The target is the cyanophage baseplate Pam3 plug gp18 domain-containing protein, or possibly one domain of it. The site, approached here by an antibody Fv, spans strands and adjoining loops that mix charged and hydrophobic side chains. All structures and outcomes here are computed predictions, and none comes from an experiment.

Target sequence: MSRYSVAVQALPAQTFTARLGKNTVTVELQWMARFEVFRVNILTALDSPLTMGRFLLPNIDLLAGLYPPPSISYGSLVLEGDPATPDNLGIDNVLVWSDE

Starting Fv: VH: EVQLVESGGGLVQPGRSLRLSCTASGFTFRKNIIDWVRQAPGKGLEWVAEILKSPYSNHTEYAESVKGRFTISRDDSKSIVYLQMNSLRTEDTALYYCTRLQFVITYDGIYEWFDVWGKGTTVTVSS VL: DIQMTQSPSSVSASVGDRVTITCRASQSINNFLNWYQQKPGKAPKLLIYKANTLHSGVPSRFSGSGSGTDFTLTISSLQPEDFASYFCQQGYSFPPTFGGGTKVEME

Numbering runs sequentially along each chain. Antibody residues carry HC or LC for the heavy or light chain, and unprefixed residues are the target's.

Round 1 pairs HC I105L in CDR-H3 with LC F94I in CDR-L3. HC Ile105 rests on Val37, Phe55 and Leu57, and LC Phe94 lies against Arg34. The variant scores far below the starting design. The leucine only grazes Phe35 and Val37, and LC Ile94 has no lasting contact, so lost packing at either position could be responsible.

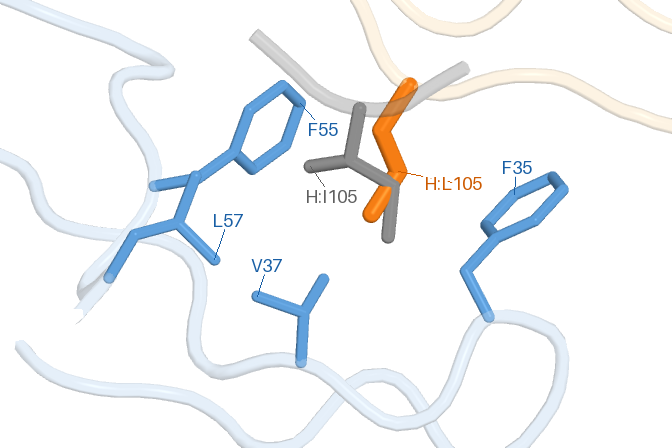
HC I105L by target Phe35, Val37, Phe55 and Leu57, with the old side chain gray, the new orange and the target blue. Throughout, dashed lines are the polar contacts of just the one model drawn; some don't hold up in repeat predictions, and the text doesn't count them.

Round 2 makes HC S54P and HC Y56P in CDR-H2. The serine brushes Glu36, while the tyrosine hydrogen-bonds to Trp31 and covers Trp31, Ala33 and Glu36. By the model, this design is much less likely to bind. Of those contacts only Ala33 survives, and the prolines may also strain the loop.

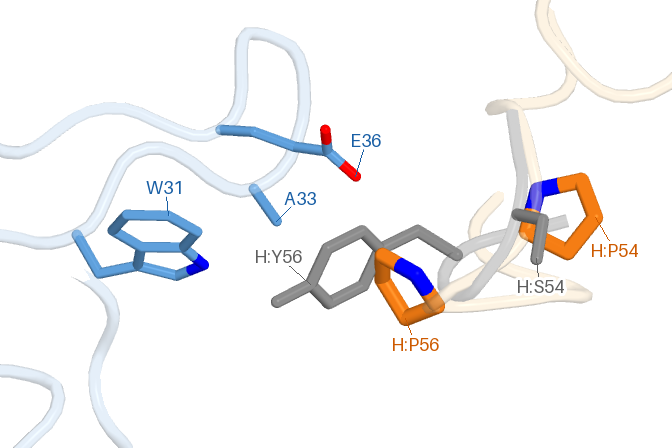
HC S54P and Y56P near target Trp31, Ala33 and Glu36.

Round 3 tries HC L101D, at a CDR-H3 leucine just within reach of Arg34. It is inferior by the score, although the aspartate forms a salt bridge to Arg34. HC Glu50 and HC Glu112 already pair with that arginine, so another acid probably fails to repay the cost of shedding its water.

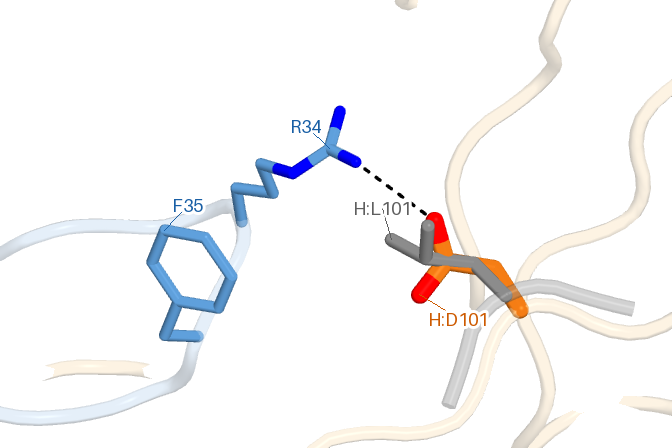
HC L101D beside target Arg34 and Phe35.

In round 4, HC Y56I replaces the tyrosine on Trp31, and HC E112M replaces the CDR-H3 glutamate paired with Arg34. The result falls far below the current lead. The complex cannot be placed reliably, so any role for the missing ring or charge is conjecture.

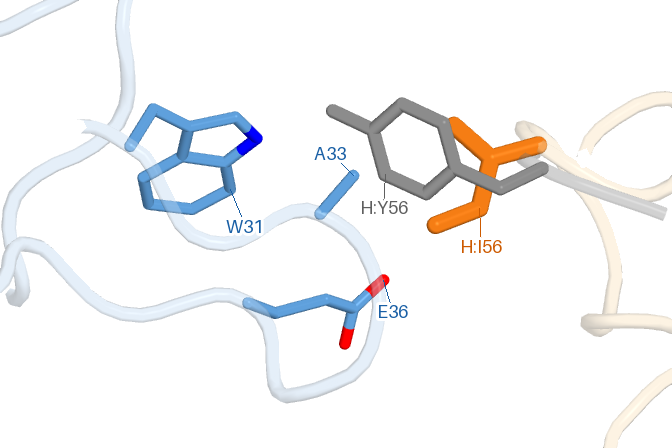
HC Y56I with target Trp31, Ala33 and Glu36.

Round 5 combines HC F103V, at a CDR-H3 ring lying on Phe35, with HC E112N at that same partner of Arg34. The pair is far inferior by the score. Valine still meets Phe35, but asparagine merely skims it and makes no salt bridge, which suggests that the lost charge matters.

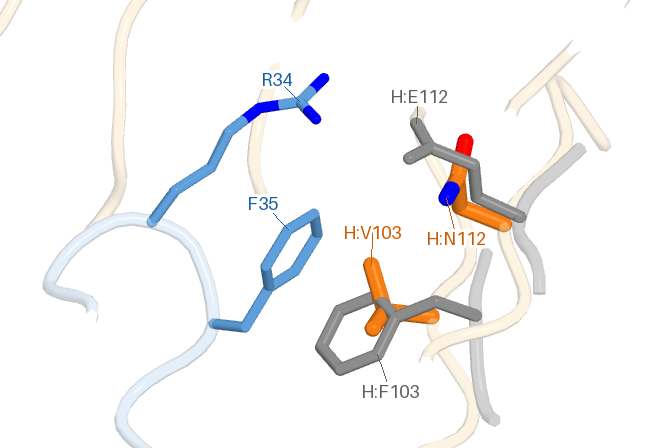
HC F103V and E112N by target Arg34 and Phe35.

Round 6 brings HC I33P in CDR-H1 and HC L101E. The isoleucine sits against Arg34, which the leucine lightly touches. The model finds binding much less likely and gives no dependable arrangement of the complex. A distorted loop and crowded acids are both possible causes.

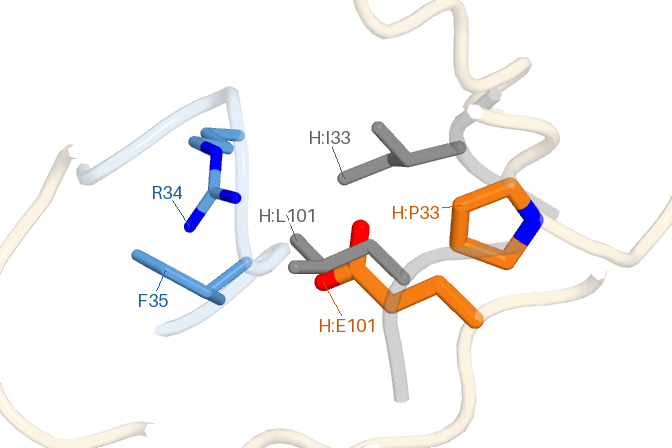
HC I33P and L101E with target Arg34 and Phe35.

Round 7 makes HC K53R in CDR-H2 and HC Y107P in CDR-H3. The lysine forms a salt bridge with Glu36; the tyrosine lies on Arg54 and Ile60 and shares a backbone hydrogen bond with Phe55. This design scores above the start and becomes the current lead. The arginine keeps the bridge and adds hydrogen bonds to the backbone of Ala33 and Arg34, while the proline retains only Ile60. Arginine's extra donors or a stiffer CDR-H3 could explain the gain.

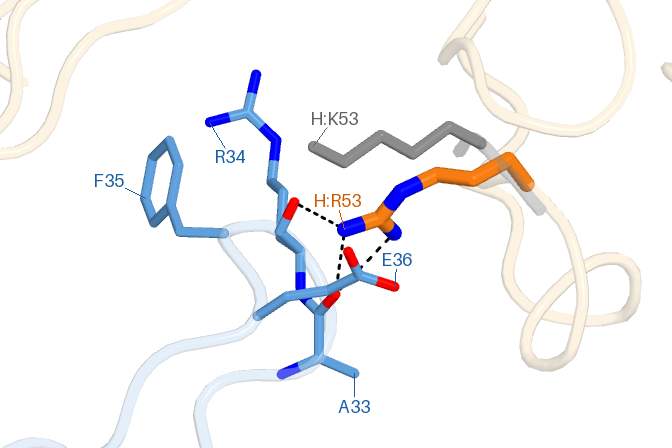
HC K53R beside target Ala33, Arg34, Phe35 and Glu36.

Round 8 tries HC P55E, at a CDR-H2 proline that grazes Glu36. It scores far below the current lead. The glutamate finds no steady partner, HC Arg53 loses its bonds to the target backbone, and HC Tyr56 loses its bond to Trp31. The proline probably holds these neighbours in position.

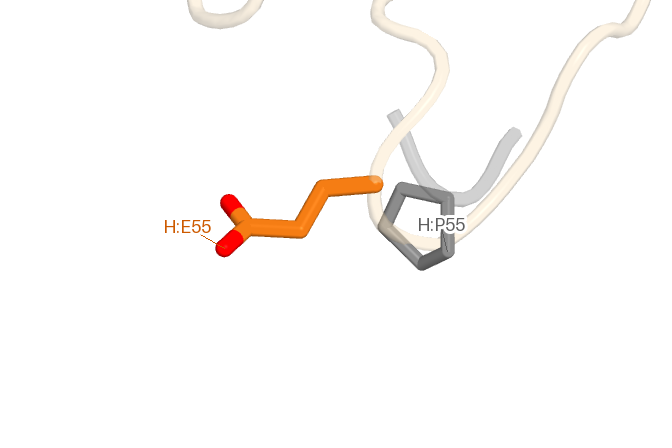
HC P55E, with the old binder laid onto the new pose and no target residue near enough to draw.

Round 9 pairs HC Y56F, at the ring on Trp31 and Ala33, with HC I105V, where isoleucine now meets Phe35, Val37, Phe55 and Leu57. The score is essentially level, and neither swap is kept. The Trp31 hydrogen bond and the Phe35 contact go while the other packing stays, so both seem dispensable, unless the swaps offset each other.

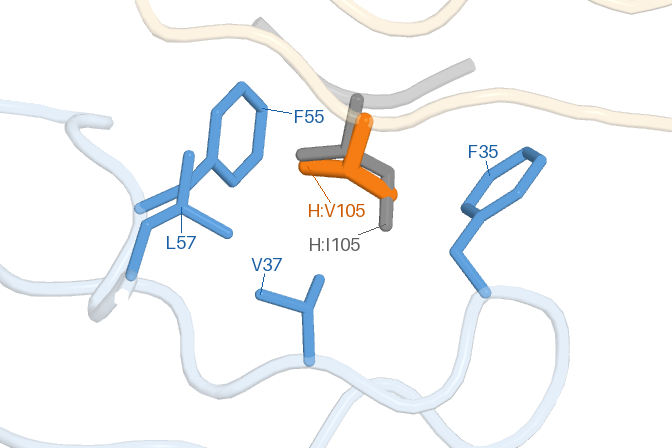
HC I105V among target Phe35, Val37, Phe55 and Leu57.

Round 10 changes that same isoleucine with HC I105M and adds HC I110Y, at a CDR-H3 residue on Phe35 and Phe55. The variant is less likely to bind, by the model. Methionine gives up Val37 and Leu57, and tyrosine gives up Phe55. The poorer fit apparently outweighs a new salt bridge from HC Asp108 to Arg54 and a backbone bond from HC Pro107 to Phe55.

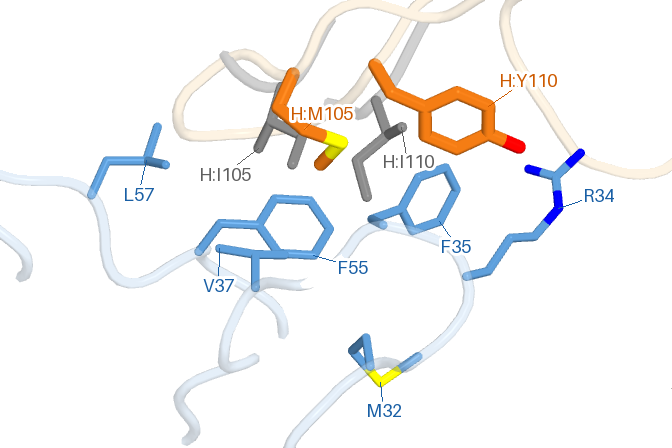
HC I105M and I110Y near target Phe35, Val37, Phe55 and Leu57.

Round 11 makes HC D108T, at a CDR-H3 aspartate with no stable target contact. Superior by the score, it becomes the current lead. Threonine settles against Arg54 and HC Pro107 gains the backbone bond to Phe55, though HC Arg53 lets go of the target backbone. The swap may seat the loop better along this strand.

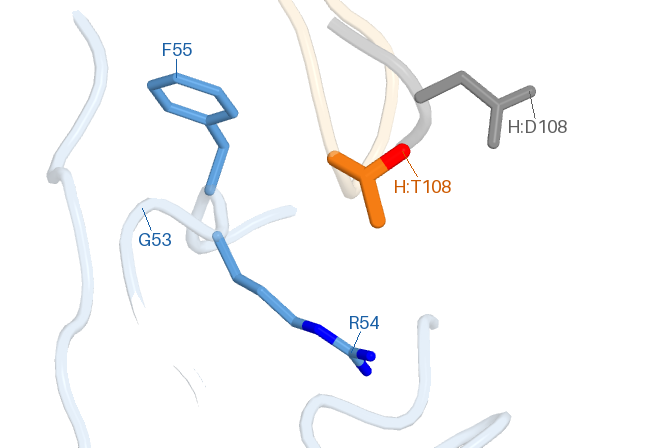
HC D108T alongside target Gly53, Arg54 and Phe55.

Round 12 combines HC Y56F, at the tyrosine bonded to Trp31, with LC F94I, at the ring against Arg34. It lands far below the current lead. The hydrogen bond goes, yet phenylalanine meets Trp31 and Ala33 and isoleucine still reaches Arg34, so the contacts explain little. Since round 9 tolerates HC Y56F, suspicion falls on the LC swap, though it is not tested alone.

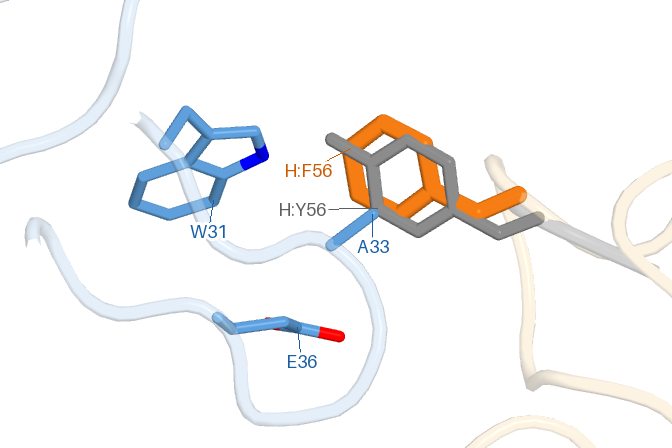
HC Y56F by target Trp31, Ala33 and Glu36.

In round 13, HC F103Y adds a hydroxyl to the ring on Phe35. The model rates it about equally likely to bind, and the current lead stands. Tyrosine keeps the contact, presumably because the ring is unchanged, and HC Arg53 regains its bonds to the target backbone without evident benefit.

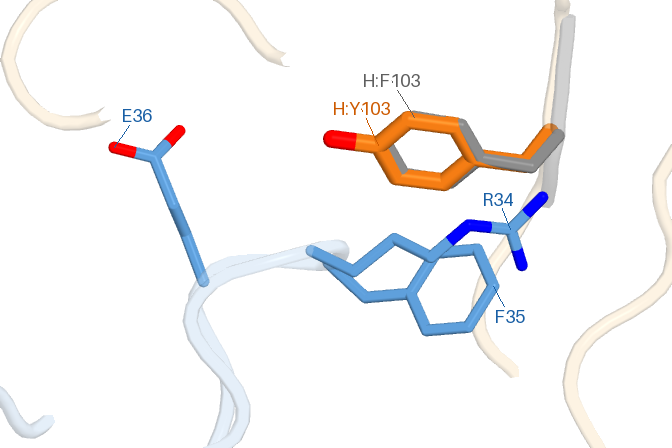
HC F103Y near target Arg34, Phe35 and Glu36.

Round 14 tries HC L52E, at a CDR-H2 leucine resting on Ala33 and Arg34. The swap is far inferior by the score, and no trustworthy pose emerges. It plausibly trades useful nonpolar cover for surplus charge near Arg34.

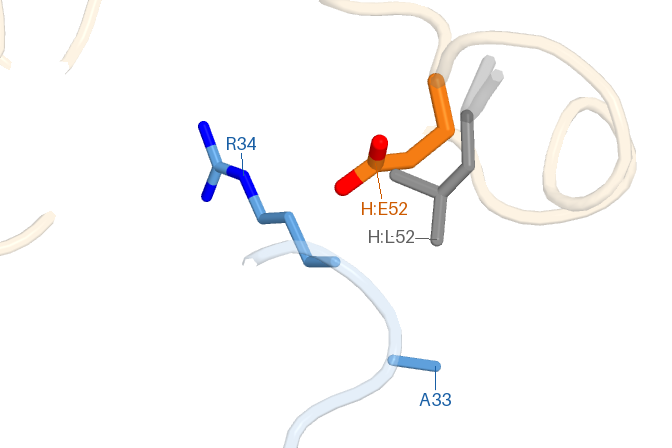
HC L52E with target Ala33 and Arg34.

Round 15 makes HC P107Y and HC I110E. The proline contacts Leu57 and Ile60 and bonds to the Phe55 backbone, while the isoleucine lies on Phe35 and Phe55. Binding is much less likely, by the model. Tyrosine keeps the backbone bond and reaches Arg54, Ile60 and Ala64, while HC Ile105 loses Leu57. The glutamate puts a charge against both phenylalanines, which is probably costly.

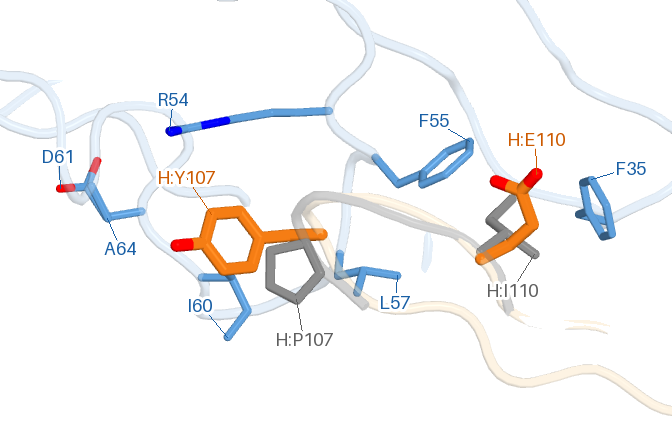
HC P107Y and I110E by target Phe35, Arg54, Phe55 and Ile60.

Round 16 pairs HC I105V, at the isoleucine on Phe35, Val37, Phe55 and Leu57, with HC G109A, at a CDR-H3 glycine that skims Phe55. It scores above the current lead and replaces it. Valine gives up only Phe35, alanine still just brushes Phe55, and HC Ile110 now reaches Met32. HC Arg53 recovers its bonds to the target backbone as HC Tyr56 leaves Glu36. Alanine may steady the loop, but its share is not isolated.

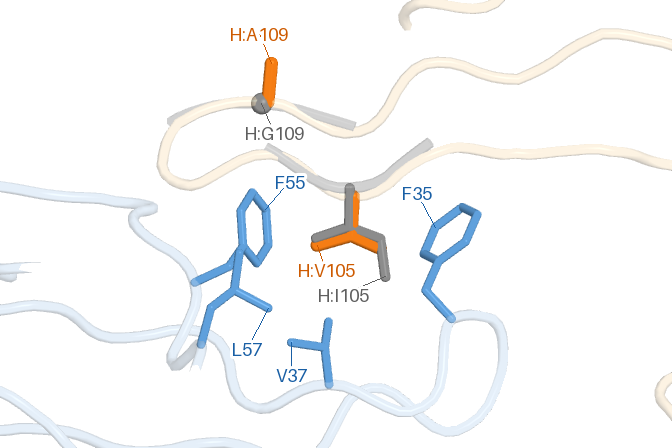
HC I105V and G109A among target Phe35, Val37, Phe55 and Leu57.

Round 17 tries HC T108P, where threonine now lightly touches Gly53, Arg54 and Phe55. By the score it is far inferior. HC Pro107 loses its backbone bond, and HC Val105 comes off Val37 and Leu57, suggesting that consecutive prolines bend the loop away.

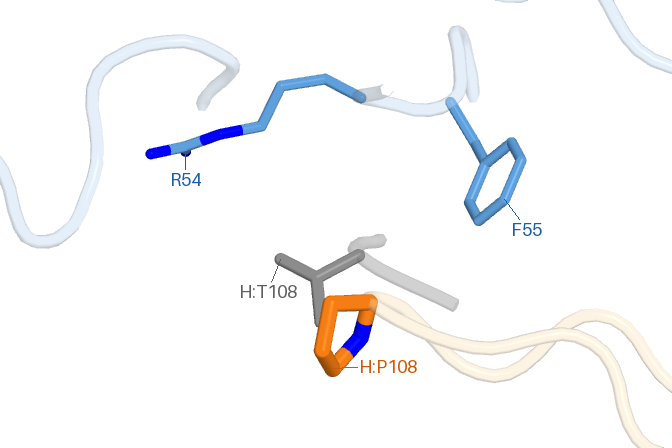
HC T108P beside target Arg54 and Phe55.

Round 18 combines HC F103L, at the ring on Phe35, with HC I110F, at the isoleucine on Met32, Phe35 and Phe55. The design scores far below the current lead. Both new residues meet only Phe35, HC Val105 loses Val37 and Leu57, and HC Ile33 leaves Arg34. The bulkier HC Phe110 may wedge the surfaces apart.

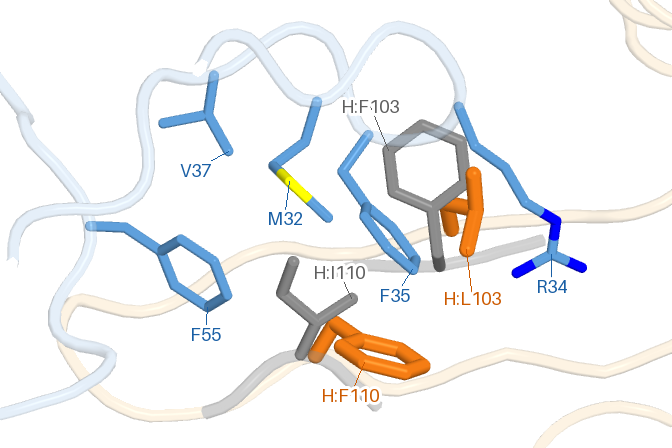
HC F103L and I110F near target Met32, Phe35, Val37 and Phe55.

The best design is therefore that of round 16, carrying HC K53R, I105V, Y107P, D108T and G109A. It scores far above the start, and its interface is predicted with confidence.

Final Fv: VH: EVQLVESGGGLVQPGRSLRLSCTASGFTFRKNIIDWVRQAPGKGLEWVAEILRSPYSNHTEYAESVKGRFTISRDDSKSIVYLQMNSLRTEDTALYYCTRLQFVVTPTAIYEWFDVWGKGTTVTVSS VL: DIQMTQSPSSVSASVGDRVTITCRASQSINNFLNWYQQKPGKAPKLLIYKANTLHSGVPSRFSGSGSGTDFTLTISSLQPEDFASYFCQQGYSFPPTFGGGTKVEME

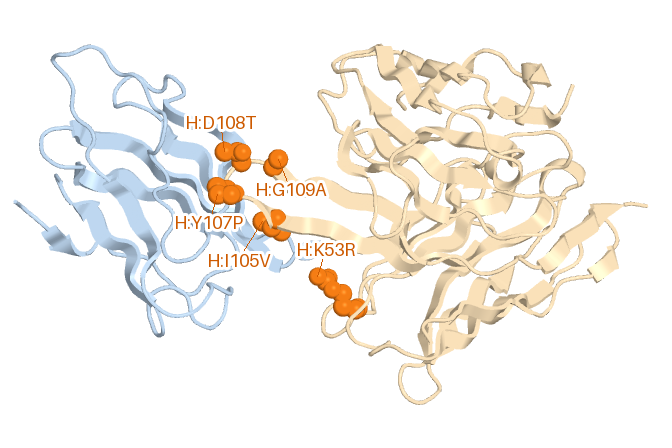
The final complex, with the target pale blue, the binder pale orange and side chains changed from the start as orange spheres.

The predictions favor a binder that encloses target Arg34, with acids at HC 50 and 112 and nonpolar walls from HC Ile33, HC Leu52 and LC Phe94. In CDR-H2 they favor a basic HC 53 facing Glu36, arginine in the best design, along with proline at HC 55 and an aromatic HC 56 on Trp31.

On the hydrophobic patch, they favor an aromatic HC 103 against Phe35 and compact, beta-branched side chains at HC 105 and 110. Proline, threonine and alanine at HC 107 to 109 suit the stretch that bonds to the Phe55 backbone. The predictions discourage extra acids around Arg34 and proline at HC 108. Less certainly, since the evidence comes from paired swaps, they also discourage leucine or methionine at HC 105 and bulk or charge at HC 110.